# Substitutions in a minibinder against a putative pre-16S rRNA nuclease

The target was a bacterial protein annotated as a putative pre-16S rRNA nuclease; the sequence used may represent one domain of it. The site comprised helical surfaces toward its C terminus, together with a strand and loop nearer its N terminus. The binder had 80 residues and three helices.

Target sequence: MRLMGLDVGDKRIGVALSDEGAIIATPKETLERRGNRKDIAHLLELARIEDVAEILVGMPLSLDGSEGPQAKKIGRFIEALREATELTVTTWDERFTTVGAERALLEADMSRAKRKQTIDKVAAALILQGYLDSRST

Starting design: DPGEERKLLLLFAIAIGYQIALIMAEETKDPEAKKELEKLRDELYELMKEAKEIDPNDPEAVEKAFERFRKIMDKVDELQ

Co-folded model of the target and the binder:
Amino acid sequence: MRLMGLDVGDKRIGVALSDEGAIIATPKETLERRGNRKDIAHLLELARIEDVAEILVGMPLSLDGSEGPQAKKIGRFIEALREATELTVTTWDERFTTVGAERALLEADMSRAKRKQTIDKVAAALILQGYLDSRST
Amino acid sequence: DPGEERKLLLLFAIAIGYQIALIMAEETKDPEAKKELEKLRDELYELMKEAKEIDPNDPEAVEKAFERFRKIMDKVDELQ
């Protein structure tokens, strides 16, 4: 069972996939935004090709839990996505993913340059990984 | 629960280490380094499976997994 994780931004959508065991998430691609309809069609075709069973969308709530303008845009994206597929679409709170990522990178004891380059490439994977890890506790 | 938080940090750290090894293996042009990075990536995957099964109320087991994780990452770091 493979999951897809989405980091929905204004200009780009980060896409991550889990392995079939749903143990580890890895980056798959960065999609340049062309509008919700076209973006969703692309993502659902990728989900079909990769035999995805569930789609996870990161929700960027403010630290106090409130929804800002970005969260509302992502909400509309999620509504359109749910209308376009029978797949389960789950939202995941990403408020503390950055803090967790910083702590985890310190535990990895990697050079600062590698940490910066890695974070830029793996944002969607970190969101999906947080969800996968929450299910294993 | 501090034990559960520490275990979750371990799982997240292993996943990031896996991504680092995967990315480095894809980017390197040295076939011996690629082979070793893929081996270390696979070790991190196995460690992840083991770590998910650790009792968070067993802090010694959690810290032992962190030690193994760091040893693997030391080797990854050497293969730049």
């Amino acid at each position: 069972m493979r999951l897809m994780g989405l980091d929905v931004g204004d200009k780009r959508i980060g896409v991550a996939l889990s392995d079939e065991g749903a143990i580890i998430a890895t980056p798959k691609e960065t999609l340049e935004r062309r509008g919700n309809r076209k973006d969703i069609a692309h993502l659902l075709e990728l989900a079909r090709i990769e035999d995805v069973a569930e789609i996870l969308v990161g929700m960027p709530l403010s630290l106090d839990g409130s929804e800002g303008p970005q969260a509302k845009k992502i909400g509309r994206f999620i509504e359109a996505l749910r209308e376009a597929t029978e797949l389960t679409v789950t939202t995941w709170d990403e408020r503390f993913t950055t803090v967790g990522a910083e702590r985890a990178l310190l535990e990895a004891d990697m050079s600062r340059a590698k940490r910066k380059q890695t974070i830029d490439k793996v944002a969607a994977a970190l969101i999906l990984q947080g969800y996968l890890d929450s299910r294993s506790t | 629960d501090p034990g559960e938080e520490r275990k979750l940090l371990l799982l997240f750290a292993i996943a990031i280490g896996y991504q680092i090894a995967l990315i480095m293996a894809e980017e390197t042009k040295d076939p011996e380094a690629k082979k070793e990075l893929e081996k270390l990536r696979d070790e991190l995957y196995e460690l992840m499976k083991e770590a998910k099964e650790i009792d968070p109320n067993d802090p010694e087991a959690v810290e032992k997994a962190f030690e193994r994780f760091r040893k693997i990452m030391d080797k990854v770091d050497e293969l730049q």

All structures and changes in binding described here were computed, and none was checked by experiment. Each variant carried one substitution and was compared with the best design so far.

## Contacts along helices 1 and 2

The first substitution was Y to F at position 45, in binder helix 2. The tyrosine had hydrogen-bonded to target D19 and lain against D19, I23 and I24. Under this substitution, the predicted affinity did not move, and the starting design was retained. Phenylalanine kept the packing without the hydrogen bond, suggesting that the ring mattered more than its hydroxyl.

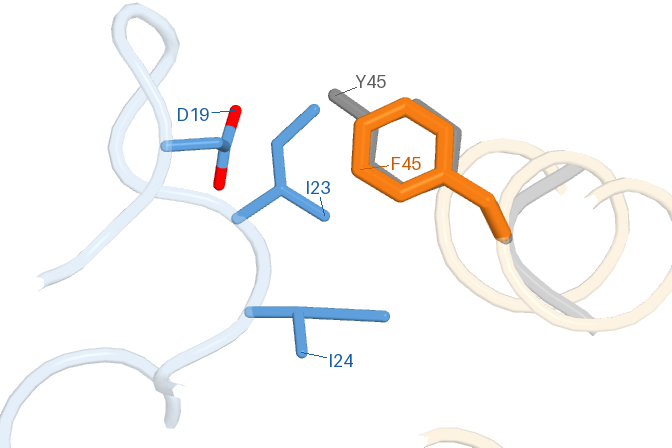
Y to F at binder position 45 beside target D19, I23 and I24, with the old side chain gray, the new one orange and target residues blue. Here and below, any dashes link polar atoms that lie close in one sampled model; some don't hold up in repeat predictions, and the text doesn't count them.

In helix 1, K to H at position 7 replaced a lysine that only grazed target S136. The variant was predicted to bind about equally well and was not kept. Histidine brushed target T137 instead, so the position appeared too peripheral for this exchange to matter.

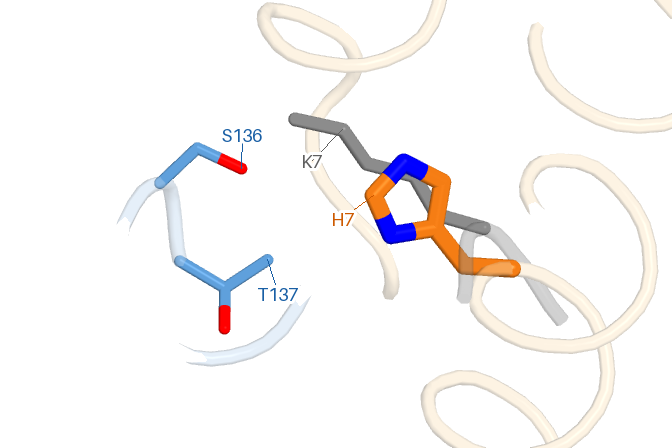
K to H at binder position 7, with target S136 and T137.

F to Y at position 12 altered a helix 1 ring that rested on target G100, L126 and Q129. With tyrosine, the computed affinity stayed where it was, and phenylalanine was retained. The new ring lay against target G130, while binder F66 and R70 lost their contacts with target E107. The interface seemed to absorb the hydroxyl by rearranging, without net benefit.

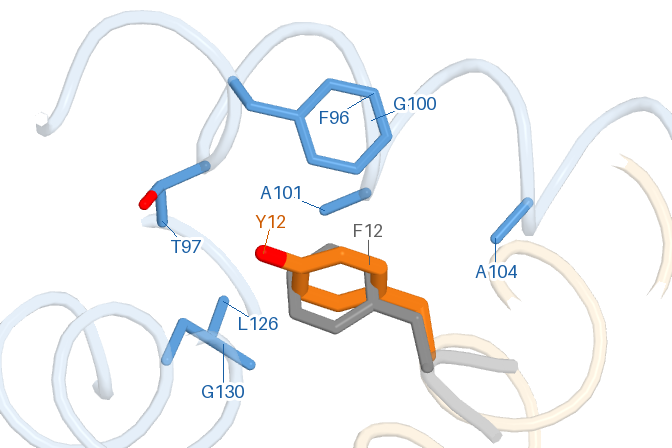
F to Y at binder position 12, with target residues including G100, L126 and G130.

L to Y at position 11 enlarged a helix 1 side chain that packed against target D133. The predicted effect was to reduce binding, and the variant was discarded. Tyrosine still met D133, but binder F66 and R70 parted from target E107, and binder F69 replaced I20 against target M110. The bulkier ring may have shifted the binder, although the same E107 contacts had been lost without penalty in the preceding variant.

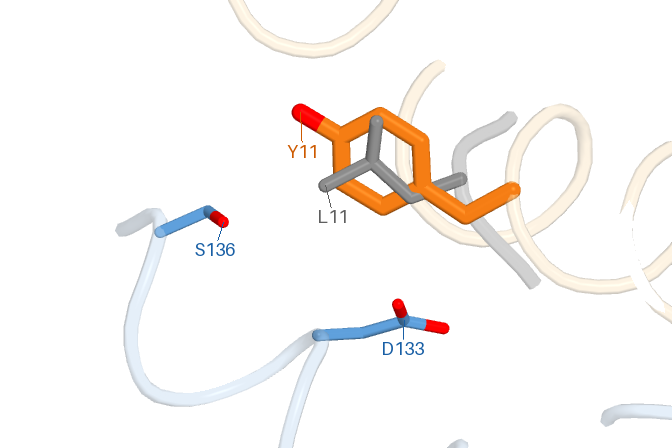
L to Y at binder position 11, with target D133 and S136.

A to G at position 13 removed a helix 1 methyl group that sat on target A104. On this prediction, binding would be no different, so alanine stayed. Glycine scarcely reached A104; binder L11 left target D133 and binder Q19 left target V122, while binder M73 gained target A108. The methyl contact was apparently minor, or its loss was offset elsewhere.

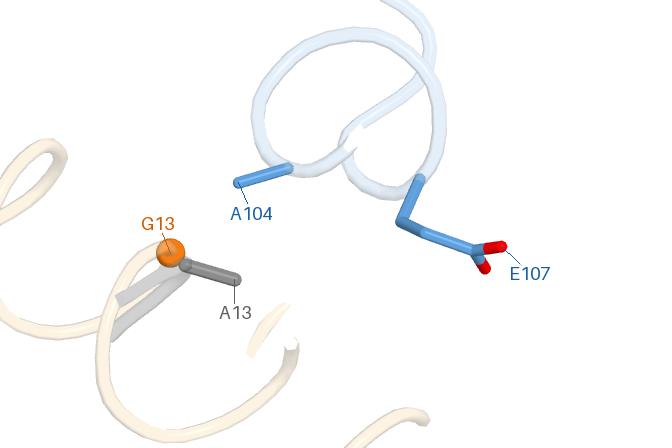
A to G at binder position 13, with target A104 and E107.

Y to H at position 45 again replaced the tyrosine that hydrogen-bonded to target D19 and covered D19, I23 and I24. The computed effect on binding was unfavorable, and the variant was set aside. Histidine kept the hydrogen bond and both isoleucine contacts but no longer packed on D19. Binder F12 also lost target L126, and binder R70 its salt bridge to target E107. Taken with the phenylalanine result, this suggested that a larger, less polar ring suited the isoleucine patch, and that a hydrogen bond could not compensate.

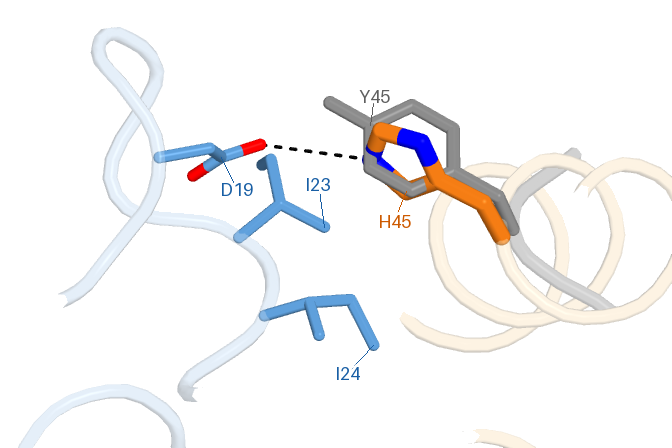
Y to H at binder position 45, with target D19, I23 and I24.

F to R at position 12 put a charged chain in place of the ring on target G100, L126 and Q129. The predicted affinity was unmoved, and the substitution was not adopted. Arginine lay against target A104, and binder L11 lost target D133. Its aliphatic stem may have supplied enough packing to stand in for the ring.

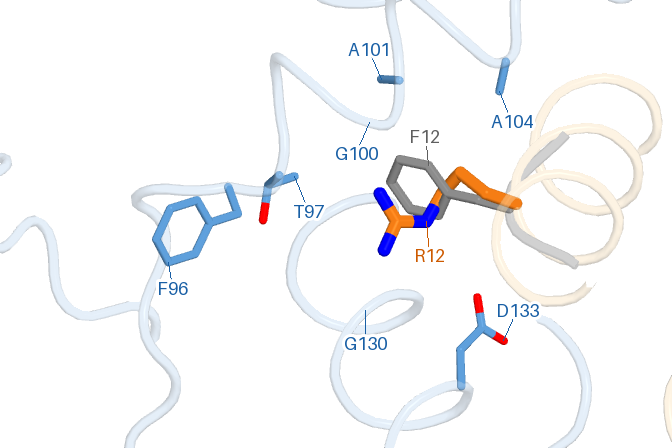
F to R at binder position 12, with target residues including G100, A104 and D133.

I to V at position 16 shortened a helix 1 residue that touched target L105 and L126. This variant was expected to bind about as well as the starting design, which remained the best so far. Valine held L105 but not L126, implying that the longer reach added little.

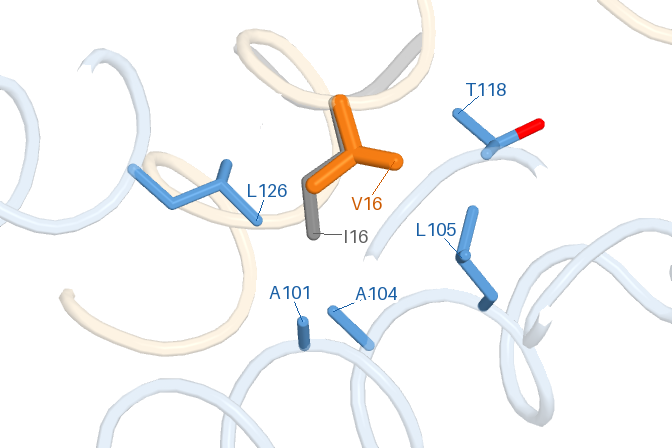
I to V at binder position 16, with target residues including L105 and L126.

## The central stretch of helix 1

Q to N at position 19 shortened a side chain that hydrogen-bonded to the backbone of target A25 and contacted T26 and V122. With asparagine, the predicted affinity rose sharply, and this variant became the best design so far. The residue kept the same partners, so its contacts alone did not explain the gain. The shorter amide may have made the hydrogen bond with less strain or less loss of flexibility.

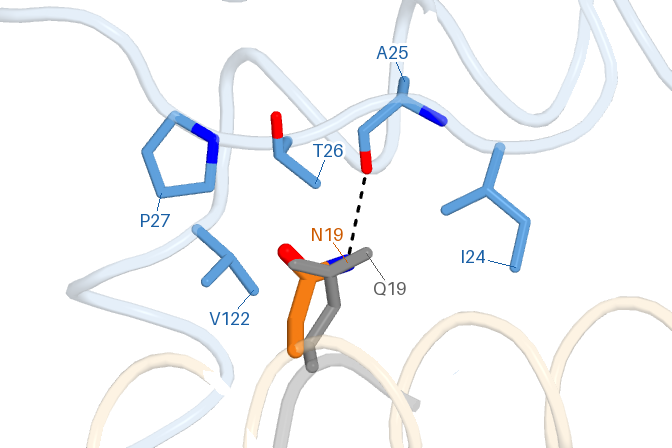
Q to N at binder position 19, with target residues including A25, T26 and V122.

In the design carrying N19, F to L at position 12 replaced a ring that now touched target T97, G100, A101, L126 and Q129. The modelled effect on binding was essentially nil, and leucine was not kept. It contacted only G100 and A101, again suggesting that the broad reach of the ring was dispensable.

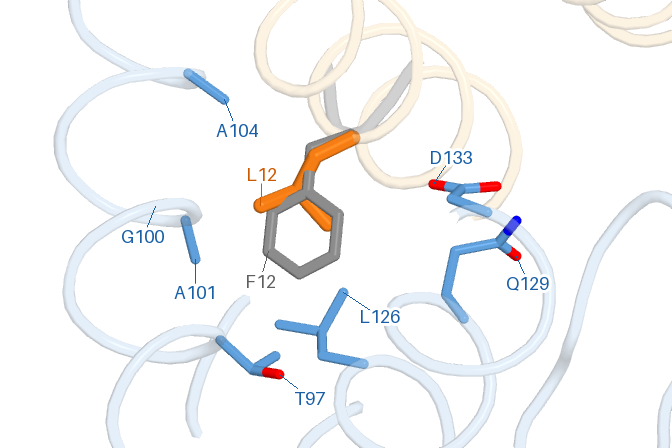
F to L at binder position 12, with target residues including G100, A101 and L126.

A to L at position 15 enlarged a residue that rested against target Q129. On this prediction, binding would be far weaker, and alanine was retained. Leucine reached target I24, A25, L126 and Q129. Binder F12 moved from Q129 to G130, binder Q80 lost a hydrogen bond to target K114, and binder K52 gained one to the backbone of target I23. The added contacts probably reflected crowding where the helix ran close to the target.

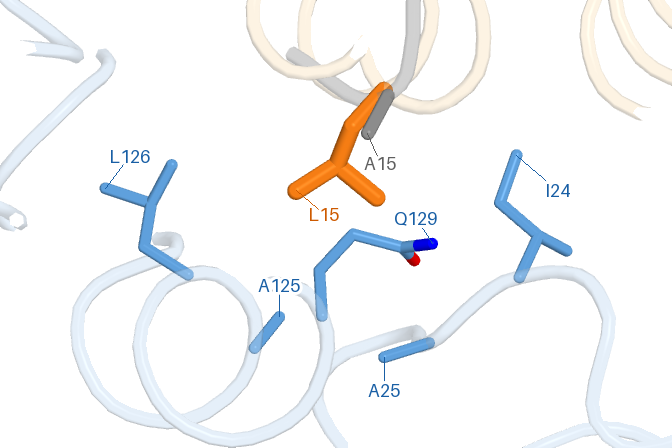
A to L at binder position 15, with target I24, A25, A125, L126 and Q129.

I to E at position 23 of the binder introduced a charge where isoleucine had lain against target K121. The predicted effect was unfavorable, and the variant was dropped. Glutamate kept that contact and added a salt bridge to K121, while binder F12 shifted from target Q129 to G130. The ion pair may not have repaid the cost of removing water from a carboxylate and giving up a hydrophobic side chain.

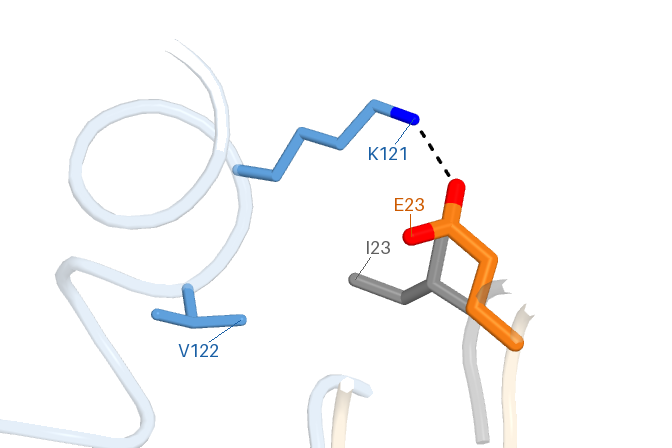
I to E at binder position 23, with target K121 and V122.

N to M at position 19 replaced the amide that bonded to the target A25 backbone and touched T26 and V122. Under this substitution, the computed affinity moved downward, so asparagine stayed. Methionine lay against target V122, A125, L126 and Q129 without the hydrogen bond, and binder E5 lost a salt bridge to target R103. Nonpolar packing seemed a poor replacement for a short polar link to the strand.

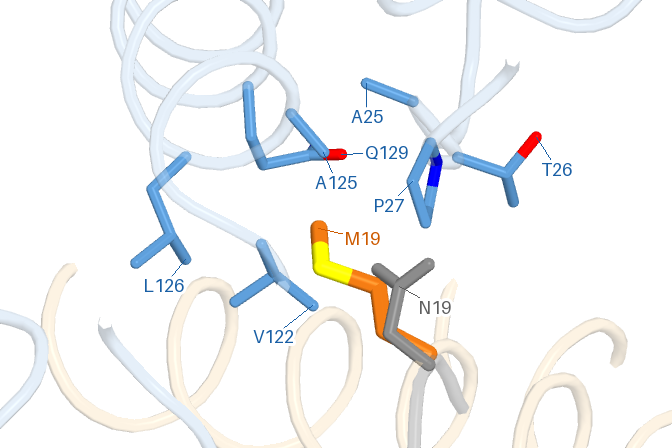
N to M at binder position 19, with target residues including A25, T26, V122 and L126.

F to M at position 12 exchanged the ring spanning target T97, G100, A101, L126 and Q129 for a flexible chain. The variant was predicted to bind better and became the best design so far, carrying both M12 and N19. Methionine contacted target A101, A104 and Q129. An unbranched, uncharged chain may have fitted this alanine-lined surface more closely than the rings, leucine or arginine, although the contacts did not establish why.

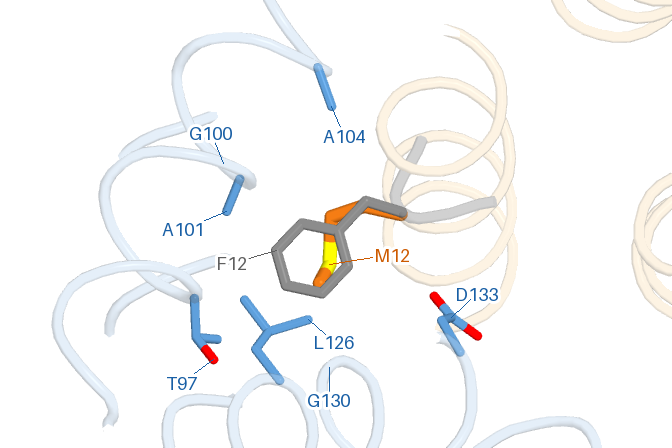
F to M at binder position 12, with target residues including A101, A104 and L126.

A to L at position 15 was then tried alongside M12, with the alanine still resting on target Q129. The predicted affinity fell steeply, and the substitution was rejected. Leucine again met target I24, A25, L126 and Q129. Binder M12 moved from Q129 to G100, binder L8 left target D133, and binder K52 bonded to the target I23 backbone. The same result with either residue at position 12 supported a lack of room at position 15 itself.

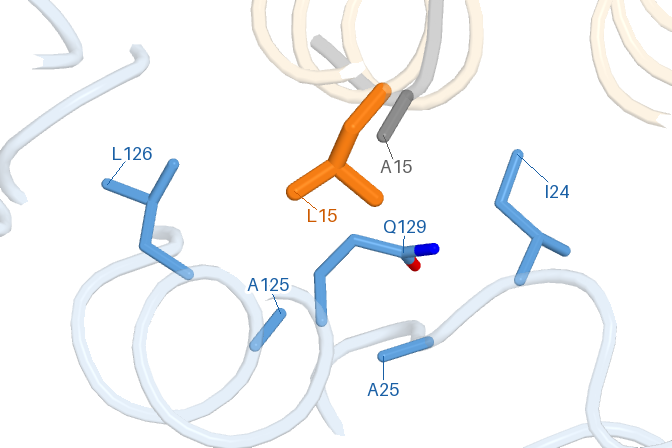
A to L at binder position 15 in the design carrying M12, with target I24, A25, L126 and Q129.

## Helix 3 and the adjoining face of helix 1

D to K at position 77 reversed the charge of a helix 3 residue that had no persistent target contact in the best design so far. This did essentially nothing to predicted binding and was not carried forward. Lysine formed a salt bridge with target D109, and binder F69 gained target E107. An ion pair at the rim, probably exposed to water, appeared to be worth little.

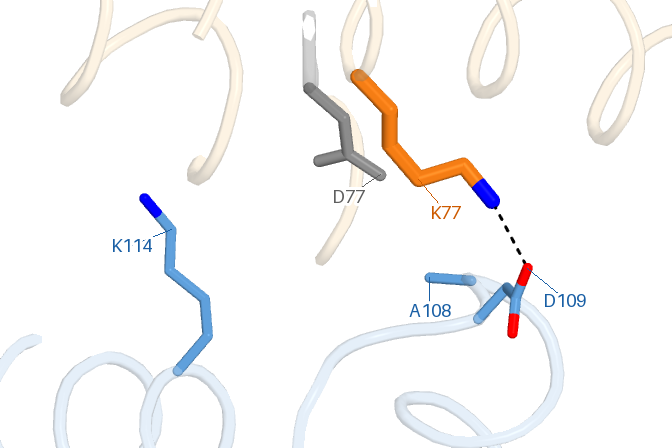
D to K at binder position 77, with target A108, D109 and K114.

R to S at position 70 removed a helix 3 arginine that hydrogen-bonded to the backbone of target E107. On this prediction, binding would be unchanged, and arginine was left in place. Serine made no lasting contact with the target, which suggested that the hydrogen bond had contributed little.

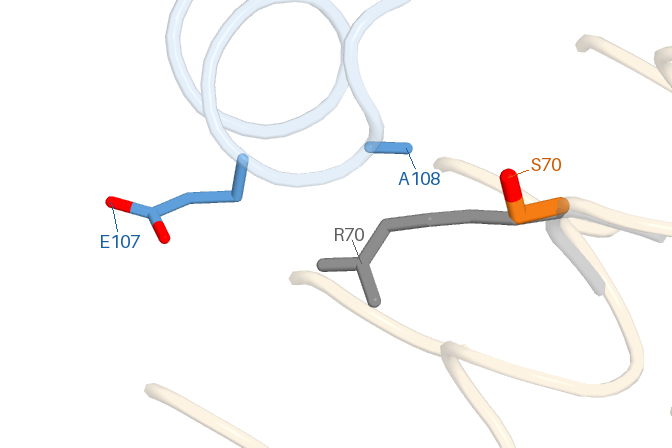
R to S at binder position 70, with target E107 and A108.

I to T at position 20 placed a hydroxyl on helix 1 where isoleucine had packed against target T118. The computed effect on binding was neutral, and the variant was not adopted. Threonine hydrogen-bonded to T118, and binder I16 gained contact with target I119. These gains may simply have balanced the lost packing.

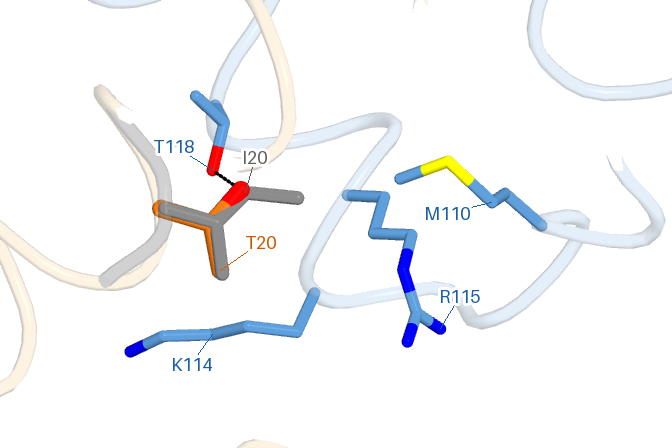
I to T at binder position 20, with target M110, K114, R115 and T118.

## The interface as a whole

The best design overall carried Q to N at position 19 and F to M at position 12. It was predicted to bind far better than the starting design, and its interface was modelled with confidence.

Final design: DPGEERKLLLLMAIAIGYNIALIMAEETKDPEAKKELEKLRDELYELMKEAKEIDPNDPEAVEKAFERFRKIMDKVDELQ

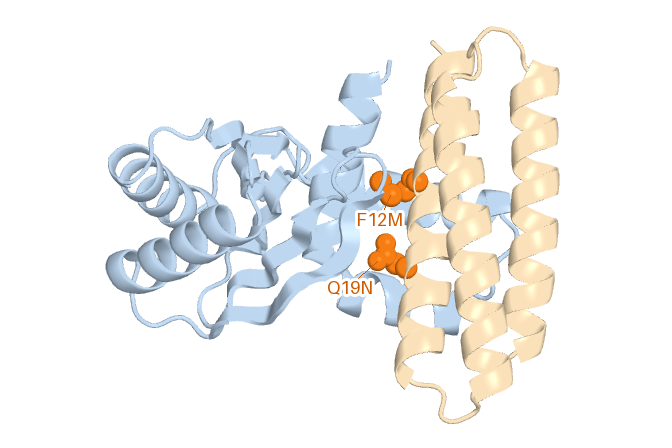
The final complex, with the target pale blue, the binder pale orange and the side chains that differ from the starting design as orange spheres.

The predictions favored an interface carried mainly by binder helix 1, with a short amide at position 19 bonding to the target A25 backbone, a small residue at position 15 against target Q129, and methionine at position 12 over target A101 and A104. They preferred leucine to tyrosine at binder position 11, and isoleucine to glutamate at binder position 23. On helix 2, position 45 was best served by tyrosine or phenylalanine covering target I23 and I24. Binder positions 7, 13, 16, 20, 70 and 77 tolerated the substitutions tried. The changes to avoid, by these predictions, were added bulk at position 15 above all, a longer side chain at position 19 and histidine at position 45. Neither new salt bridge improved predicted binding, and close fit appeared to matter more than additional contacts.